# A helical minibinder on a CBS domain protein from Agarivorans

The surface covered by the binder on this target, a CBS domain containing protein from Agarivorans, was formed mainly by helices and their adjoining loops. It presented aliphatic side chains, a tryptophan and a proline-tyrosine pair, with charged residues scattered among them. The 66-residue minibinder lay across it as two helices joined by a loop.

Target sequence: MNIKDIMQTRVVTVGMDQRLFDIKDIFDNVSFHHLVVLDDEDAVVGVLTESDLLASLSPYLGKAAESQRDVHTLTQRVHHVMTRQPLCCDANTSISDAGRSLVDKGISCLPVIDEHNKLLGLVTWRDVLACLLVNNDN

Starting binder sequence: SIEQFFIRRLESFSSLMEILADNVRTGAPPYSPEAIDIMRGPFENEYNKHLRLLRKTQRELAERAQ

Backbone model:
């Protein structure tokens, strides 16, 4: 069983120059917590987690003490907060090898790319965990 | 809120650790030593990251409340 068998293929992507208010709107309306960032050539250039987004925003957003400075944190661009040059894997990577990469690099996800750096899917450490918990089919 | 999000993430990681511990204790498949080793690292990394983010958020909230 390889990464292509478990990867998420319906991955939401965003551009480097989008503002965080667009990203927050995406995360507010979905159940996933990772986005892949593409450049204008559709090459993978970054990853952005909901935790990374929220860590970049003021905790006073939506609170009574909110000020214009707090609102301004939503105007930051994706490329200022994204993880650049993310470690990626190919679709034929084994589950064990992908798990080792997540552990060794201390990262939560791996974009799955083809030989042209085009996105095929995304695998998270939770996907690997779910596979390892049920991989014996009996 | 941002603080609540980080609290819920920590709770989610704690719940997964409880599931893992129960499966190891009962001998429930499909656990191998290799699977346990793979899972432990990412748990620790994500838990510690979110604990730091929560503490940072709480400090920022406390600073303005002064």
């Amino acid at each position: 069983m390889n990464i292509k068998d478990i990867m998420q293929t319906r991955v939401v992507t965003v551009g480097m120059d989008q503002r965080l208010f667009d990203i927050k709107d995406i995360f507010d309306n979905v159940s996933f917590h990772h986005l892949v960032v593409l450049d204008d050539e559709d090459a993978v250039v970054g990853v952005l987690t909901e935790s990374d987004l929220l860590a970049s925003l003021s905790p006073y957003l939506g609170k009574a003490a909110e000020s214009q400075r707090d609102v301004h944190t939503l105007t930051q661009r994706v490329h200022h907060v994204m993880t650049r040059q993310p470690l990626c894997c190919d679709a034929n990577t084994s589950i064990s090898d992908a798990g080792r990469s997540l552990v060794d690099k201390g990262i939560s996800c791996l974009p799955v790319i083809d030989e042209h750096n085009k996105l095929l899917g995304l695998v998270t450490w939770r996907d690997v965990l779910a596979c390892l918990l049920v991989n014996n089919d009996n | 809120s941002i603080e609540q999000f980080f609290i819920r993430r920590l709770e989610s990681f704690s719940s997964l650790m409880e599931i893992l511990a129960d499966n190891v204790r009962t001998g429930a498949p499909p656990y191998s030593p290799e699977a346990i080793d793979i899972m432990r690292g990412p748990f620790e990394n994500e838990y510690n990251k979110h604990l730091r983010l929560l503490r940072k958020t709480q400090r920022e909230l406390a600073e303005r409340a002064q």

All structures and effects described here came from computational prediction, and none was confirmed by experiment. Each mutant was made from the current lead, initially the starting binder, and compared with it. Substitutions always refer to the binder.

## The end of helix 2 and the connecting loop

L61K replaced a leucine near the end of helix 2 that rested against target Pro59, Tyr60 and Lys63 and made a backbone hydrogen bond to Tyr60. Predicted binding was weaker. The mutant could not be placed reliably on the target, but lysine plausibly suited this site poorly because it brought a positive charge toward two rings and another lysine.

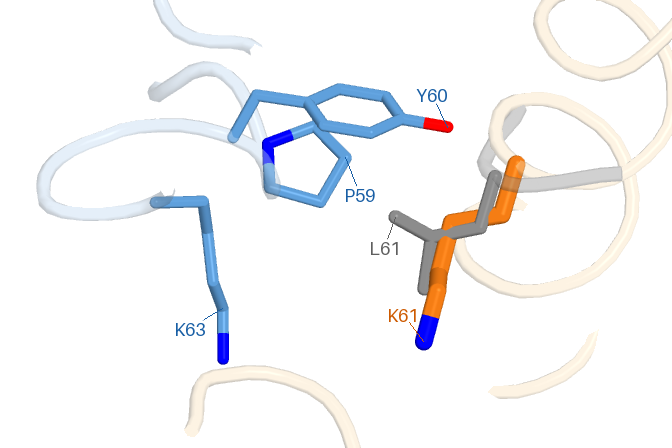
L61K beside target Pro59, Tyr60 and Lys63, with the old side chain in gray, the new one in orange and target residues in blue. The close-ups each come from a single predicted structure, whose polar contacts are dashed; a bond that most other predictions lack is treated as absent in the text.

In the binder's loop, P30I changed a proline that touched target Asn136. The calculation disfavored the mutant and gave it no dependable binding geometry. Proline restricts the backbone, so its removal may have loosened the turn between the helices.

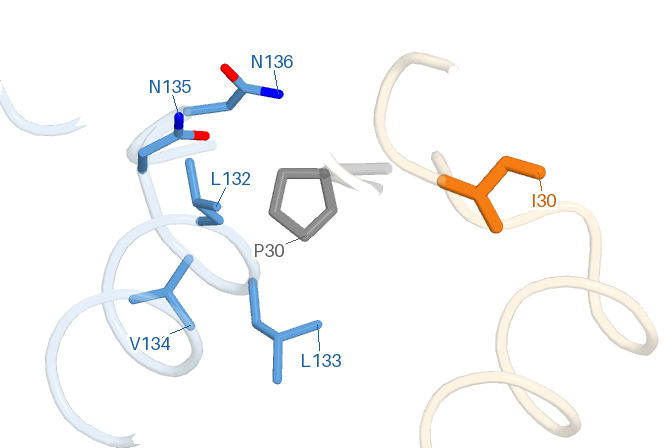
P30I, laid onto the earlier design's pose, near target Leu132 to Asn136.

## The face of helix 1

R9Y exchanged an arginine of helix 1 that lay close to the like charge of target Arg126. The modelled interaction became much weaker, and the binder's position was left uncertain. Removing a possible repulsion was evidently not enough, perhaps because a bulky ring fitted badly at this polar site.

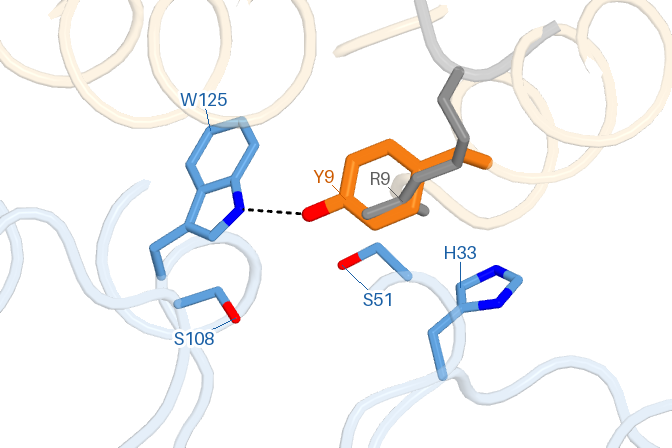
R9Y with target His33, Ser51, Ser108 and Trp125.

F6H+F13Y altered binder Phe6, which lay against target Ser51, Leu54 and Ala55, and binder Phe13, which met target Trp125. This mutant came out far behind in the prediction, without a trustworthy arrangement of the complex. Both substitutions added polarity at largely nonpolar contacts, a likely cost that could not be apportioned between them.

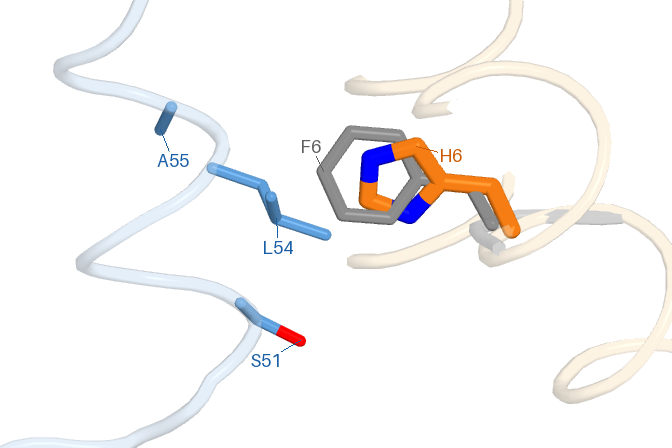
F6H with target Ser51, Leu54 and Ala55.

F13I replaced the same Phe13, the neighbor of target Trp125, with a smaller branched side chain. Predicted binding was stronger, and the mutant became the current lead. Ile13 made no consistent contact with the target in this model, so the contacts did not explain the gain.

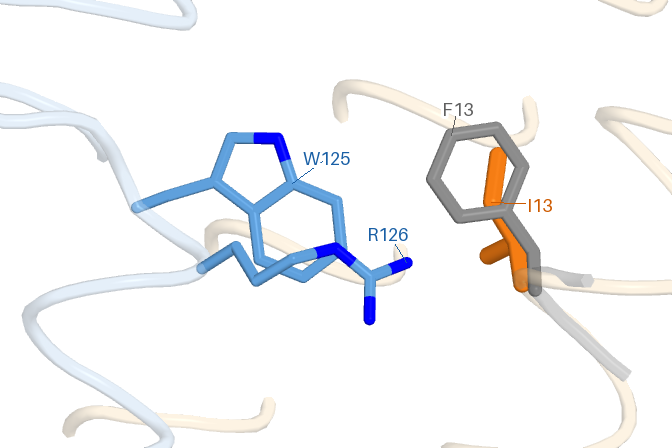
F13I with target Trp125 and Arg126.

## The open end of the helical hairpin

F6M+R64M put methionine in both helices. Binder Phe6 had covered target Ser51, Leu54 and Ala55, while binder Arg64 had leaned on target Tyr60 and formed a salt bridge with Asp70, close to the like charge of Arg69. By the model, the mutant was far less likely to bind. No reliable complex emerged, and the loss of the aromatic ring, the salt bridge or both could have been responsible.

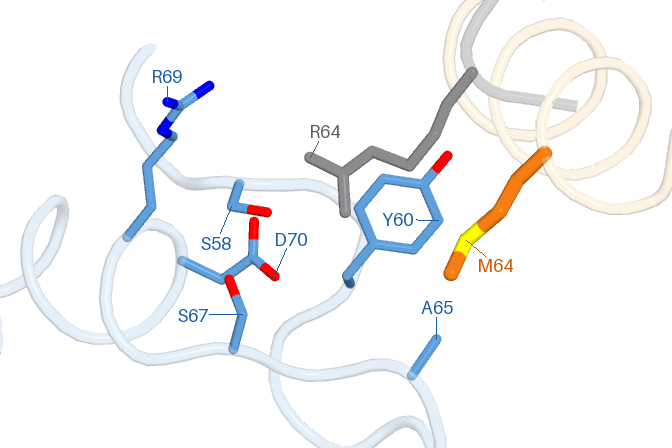
R64M with target Tyr60, Arg69, Asp70 and neighboring residues.

I2W+F43Y enlarged binder Ile2, which sat among target Leu54, Leu57 and Pro59, and added a hydroxyl to binder Phe43, which contacted target Trp125 and Leu129 from helix 2. The pair was strongly disfavored by the calculation, and its placement was unresolved. Tryptophan may have been too large for its site, or the hydroxyl may have been buried without a partner.

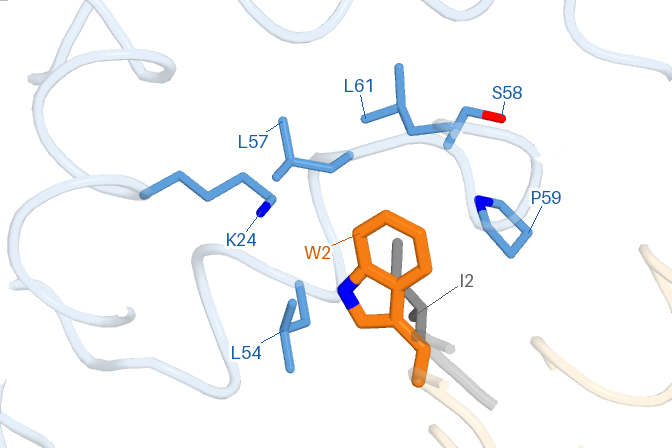
I2W with target Leu54, Leu57, Pro59 and nearby residues.

L61F placed an aromatic ring where the binder's leucine met target Pro59, Tyr60 and Lys63. The modelled interaction weakened. Phe61 kept the contacts with Pro59 and Tyr60 and the backbone hydrogen bond but lost Lys63, and binder Phe6 lost touch with target Ala55. Taken with L61K, this suggested that both the shape and the nonpolar character of leucine mattered.

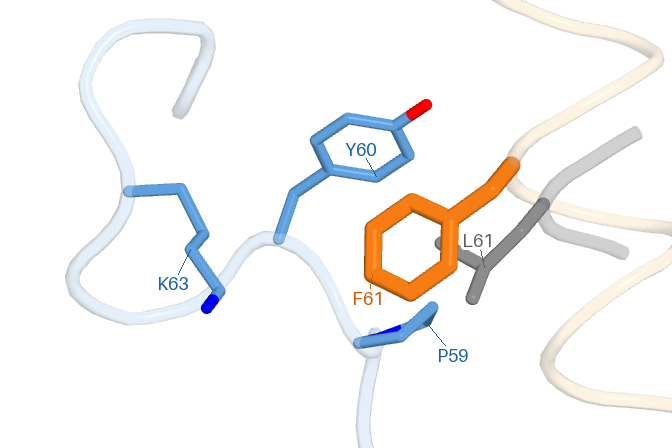
L61F with target Pro59, Tyr60 and Lys63.

## Around target Arg126 and Asp70

R9E reversed the charge of the binder arginine that stood near target Arg126. The mutant came out ahead in the prediction and became the current lead, now carrying R9E+F13I. Glu9 formed a salt bridge with Arg126. Since tyrosine had also removed the positive charge and fared badly, the benefit probably came from supplying a complementary one.

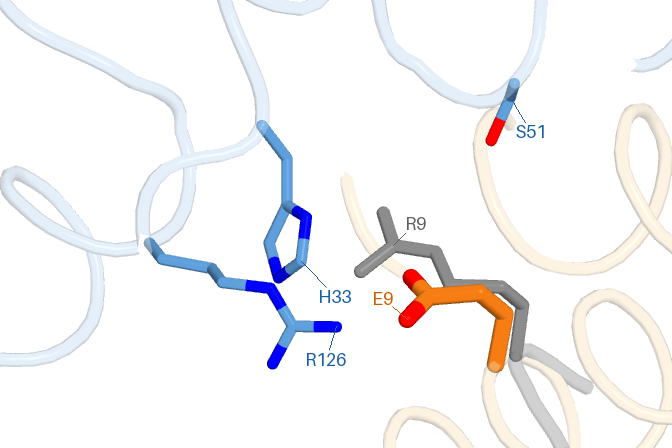
R9E with target His33, Ser51 and Arg126.

N23Y+R64F changed Asn23 of helix 1, which only grazed target Leu133, and binder Arg64, the partner of target Tyr60 and Asp70. Predicted binding was much weaker. The new tyrosine reached target Leu133 and Asn136, and the phenylalanine stayed against Tyr60, but the salt bridge to Asp70 was gone and binder Ile38 no longer met target Ser96. The missing bridge was a plausible cause, shared with F6M+R64M, although neither mutant isolated it.

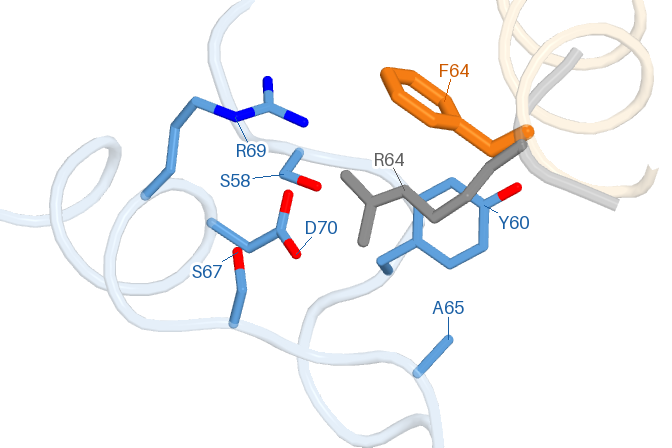
R64F with target Tyr60, Arg69, Asp70 and the adjoining loop residues.

E9F substituted phenylalanine for the glutamate paired with target Arg126. The calculation disfavored it. The ring made only glancing contact with target Trp125 and Arg126, and contacts shifted along helix 1. Binder Arg8 gained target His33 and a salt bridge to Glu50, and binder Ser12 settled against Arg126. However, binder Ile2 lost target Leu57, and binder Phe6 lost target Ser51 and Leu54. The gains apparently did not repay the loss of these contacts and of the glutamate's ion pair.

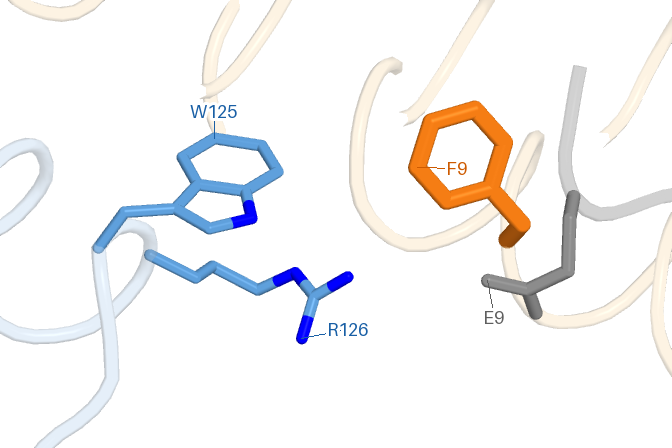
E9F with target Trp125 and Arg126.

## The start of helix 2 and the adjacent loop

I38D introduced a carboxylate early in helix 2, where isoleucine lay against target Ser96, Gly99 and Leu132. The model rated this mutant less likely to bind. Asp38 gave up those contacts and merely brushed target Val103, as might be expected of a short, charged side chain that prefers to remain hydrated.

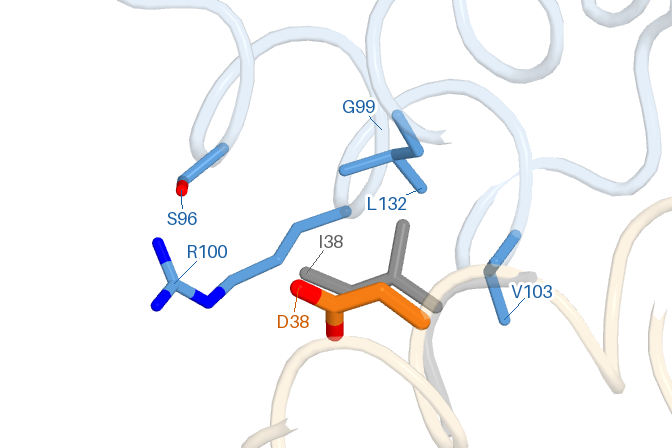
I38D with target Ser96, Gly99, Arg100, Val103 and Leu132.

I38S put a small neutral residue in place of the same isoleucine, over target Ser96, Gly99 and Leu132. It too fell behind in the prediction. Ser38 had no persistent partner on the target, and binder Pro42 parted from target Trp125. Charge alone therefore seemed an insufficient explanation at position 38, since both replacements lacked the nonpolar bulk to span the patch.

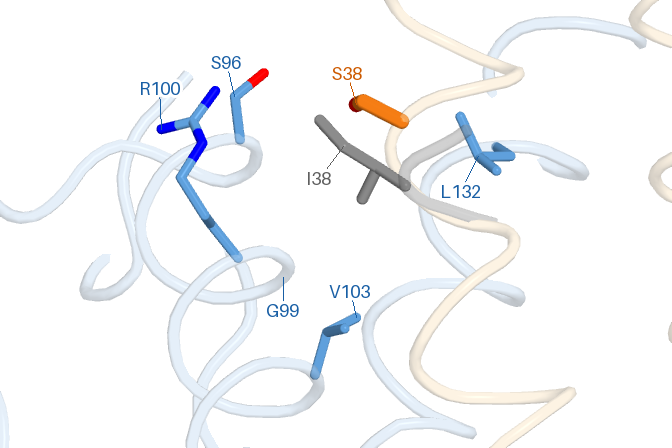
I38S with target Ser96, Gly99, Arg100, Val103 and Leu132.

G41Y+F43L changed two residues of helix 2: Gly41, which scarcely reached target Val103, and Phe43, which rested on target Trp125 and Leu129. The modelled interaction grew stronger, and both substitutions passed into the current lead. Tyr41 now lay against Val103, while Leu43 retained the partners of the phenylalanine. Fuller coverage of the valine or an easier fit beside the tryptophan could have helped, but neither substitution was examined alone.

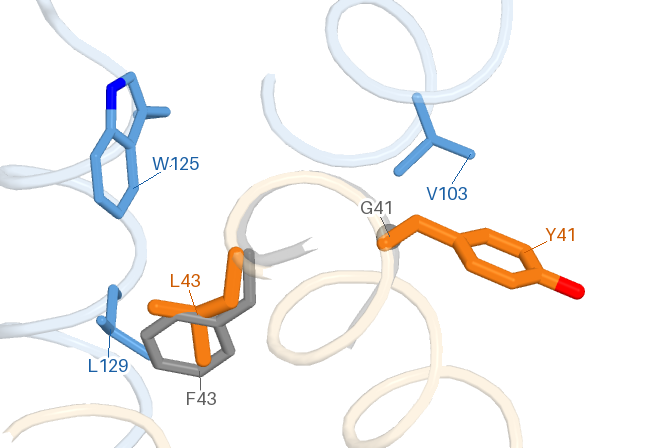
G41Y+F43L with target Val103, Trp125 and Leu129.

S32L replaced a serine in the binder's loop that had no regular contact with the target. Predicted binding weakened. Leu32 and binder Ala35 both came to touch target Leu132, while binder Met39 lost its contact with that residue. The added leucine may thus have displaced a better interaction.

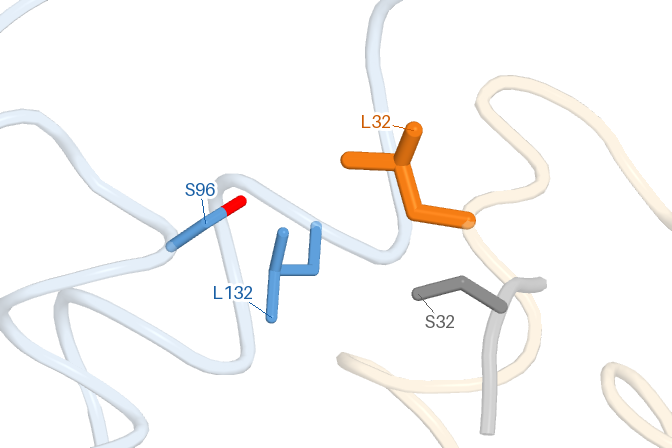
S32L near target Ser96 and Leu132, with the old binder laid onto the new pose.

P42L exchanged a proline within helix 2 that contacted target Val103 and Trp125. The calculation favored this mutant, which became the current lead. Leu42 nestled against target Leu102, Val103 and Val128. Elsewhere, binder Phe6, Leu20 and Pro29 gained contacts with target Ala55, Leu133 and Asn135, respectively. Leucine probably filled the hydrophobic site more completely, and restoring a backbone NH may also have steadied the helix.

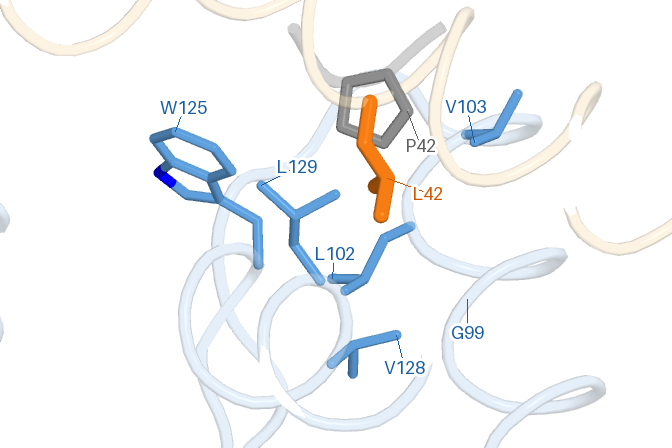
P42L with target Leu102, Val103, Trp125, Val128 and their neighbors.

P29V altered the loop proline that lay against target Asn135. Predicted binding was essentially unchanged, and the current lead was retained. Val29 preserved the contact, although binder Pro30 lost its backbone hydrogen bond to Asn135. Either compact nonpolar side chain appeared acceptable here.

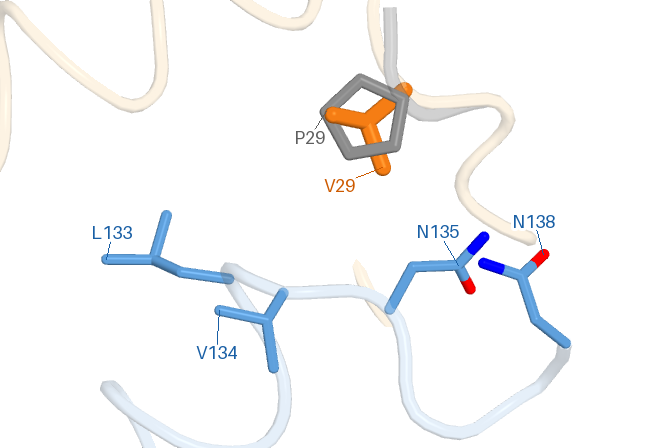
P29V with target Leu133, Val134, Asn135 and Asn138.

## The interface as a whole

The best design of the series carried R9E+F13I+G41Y+P42L+F43L. Its predicted binding was far stronger than that of the starting binder, and its interface was modelled with confidence.

Final binder sequence: SIEQFFIRELESISSLMEILADNVRTGAPPYSPEAIDIMRYLLENEYNKHLRLLRKTQRELAERAQ

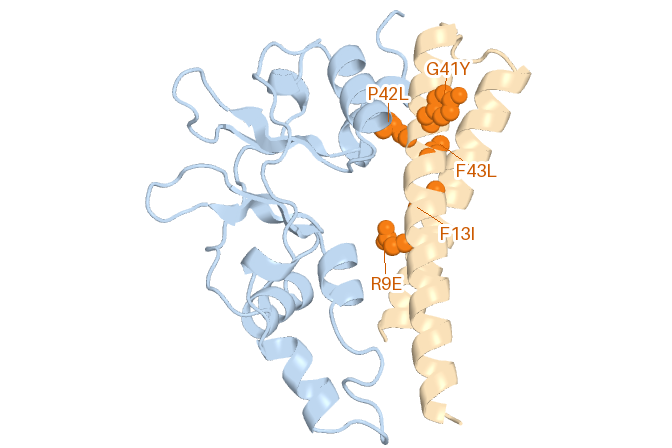
The final complex, with the target in pale blue, the binder in pale orange and the side chains that differ from the start as orange spheres.

The predictions favored a largely aliphatic binder surface over the target's hydrophobic helices. In the final model, binder Ile13, Leu16 and Leu43 gathered around target Trp125, and binder Met39 covered target Leu129, Leu132 and Leu133. Isoleucine was preferred to phenylalanine at binder position 13 and to small polar residues at 38, and leucine was preferred to proline at 42. Binder Tyr41 and Leu43 were supported only as a pair. At the hairpin's open end, binder Ile2, Phe6 and Leu61 covered the target from Ser51 to Lys63, with leucine the best residue tried at 61.

Around these patches, the predictions favored complementary charge, most clearly binder Glu9 opposite target Arg126. Binder Arg64 opposite target Asp70 also appeared worth keeping, although the evidence for it, as for Ile2 and Phe6, came only from double mutants. Salt bridges from binder Glu34 and Lys49 to target Arg100 and Asp52 were present but untested.

The calculation disfavored aromatic rings at binder position 9, added polarity at nonpolar contacts, and the loop substitutions P30I and S32L. A new hydrophobic contact was no assurance of stronger predicted binding when an existing contact was lost along with it.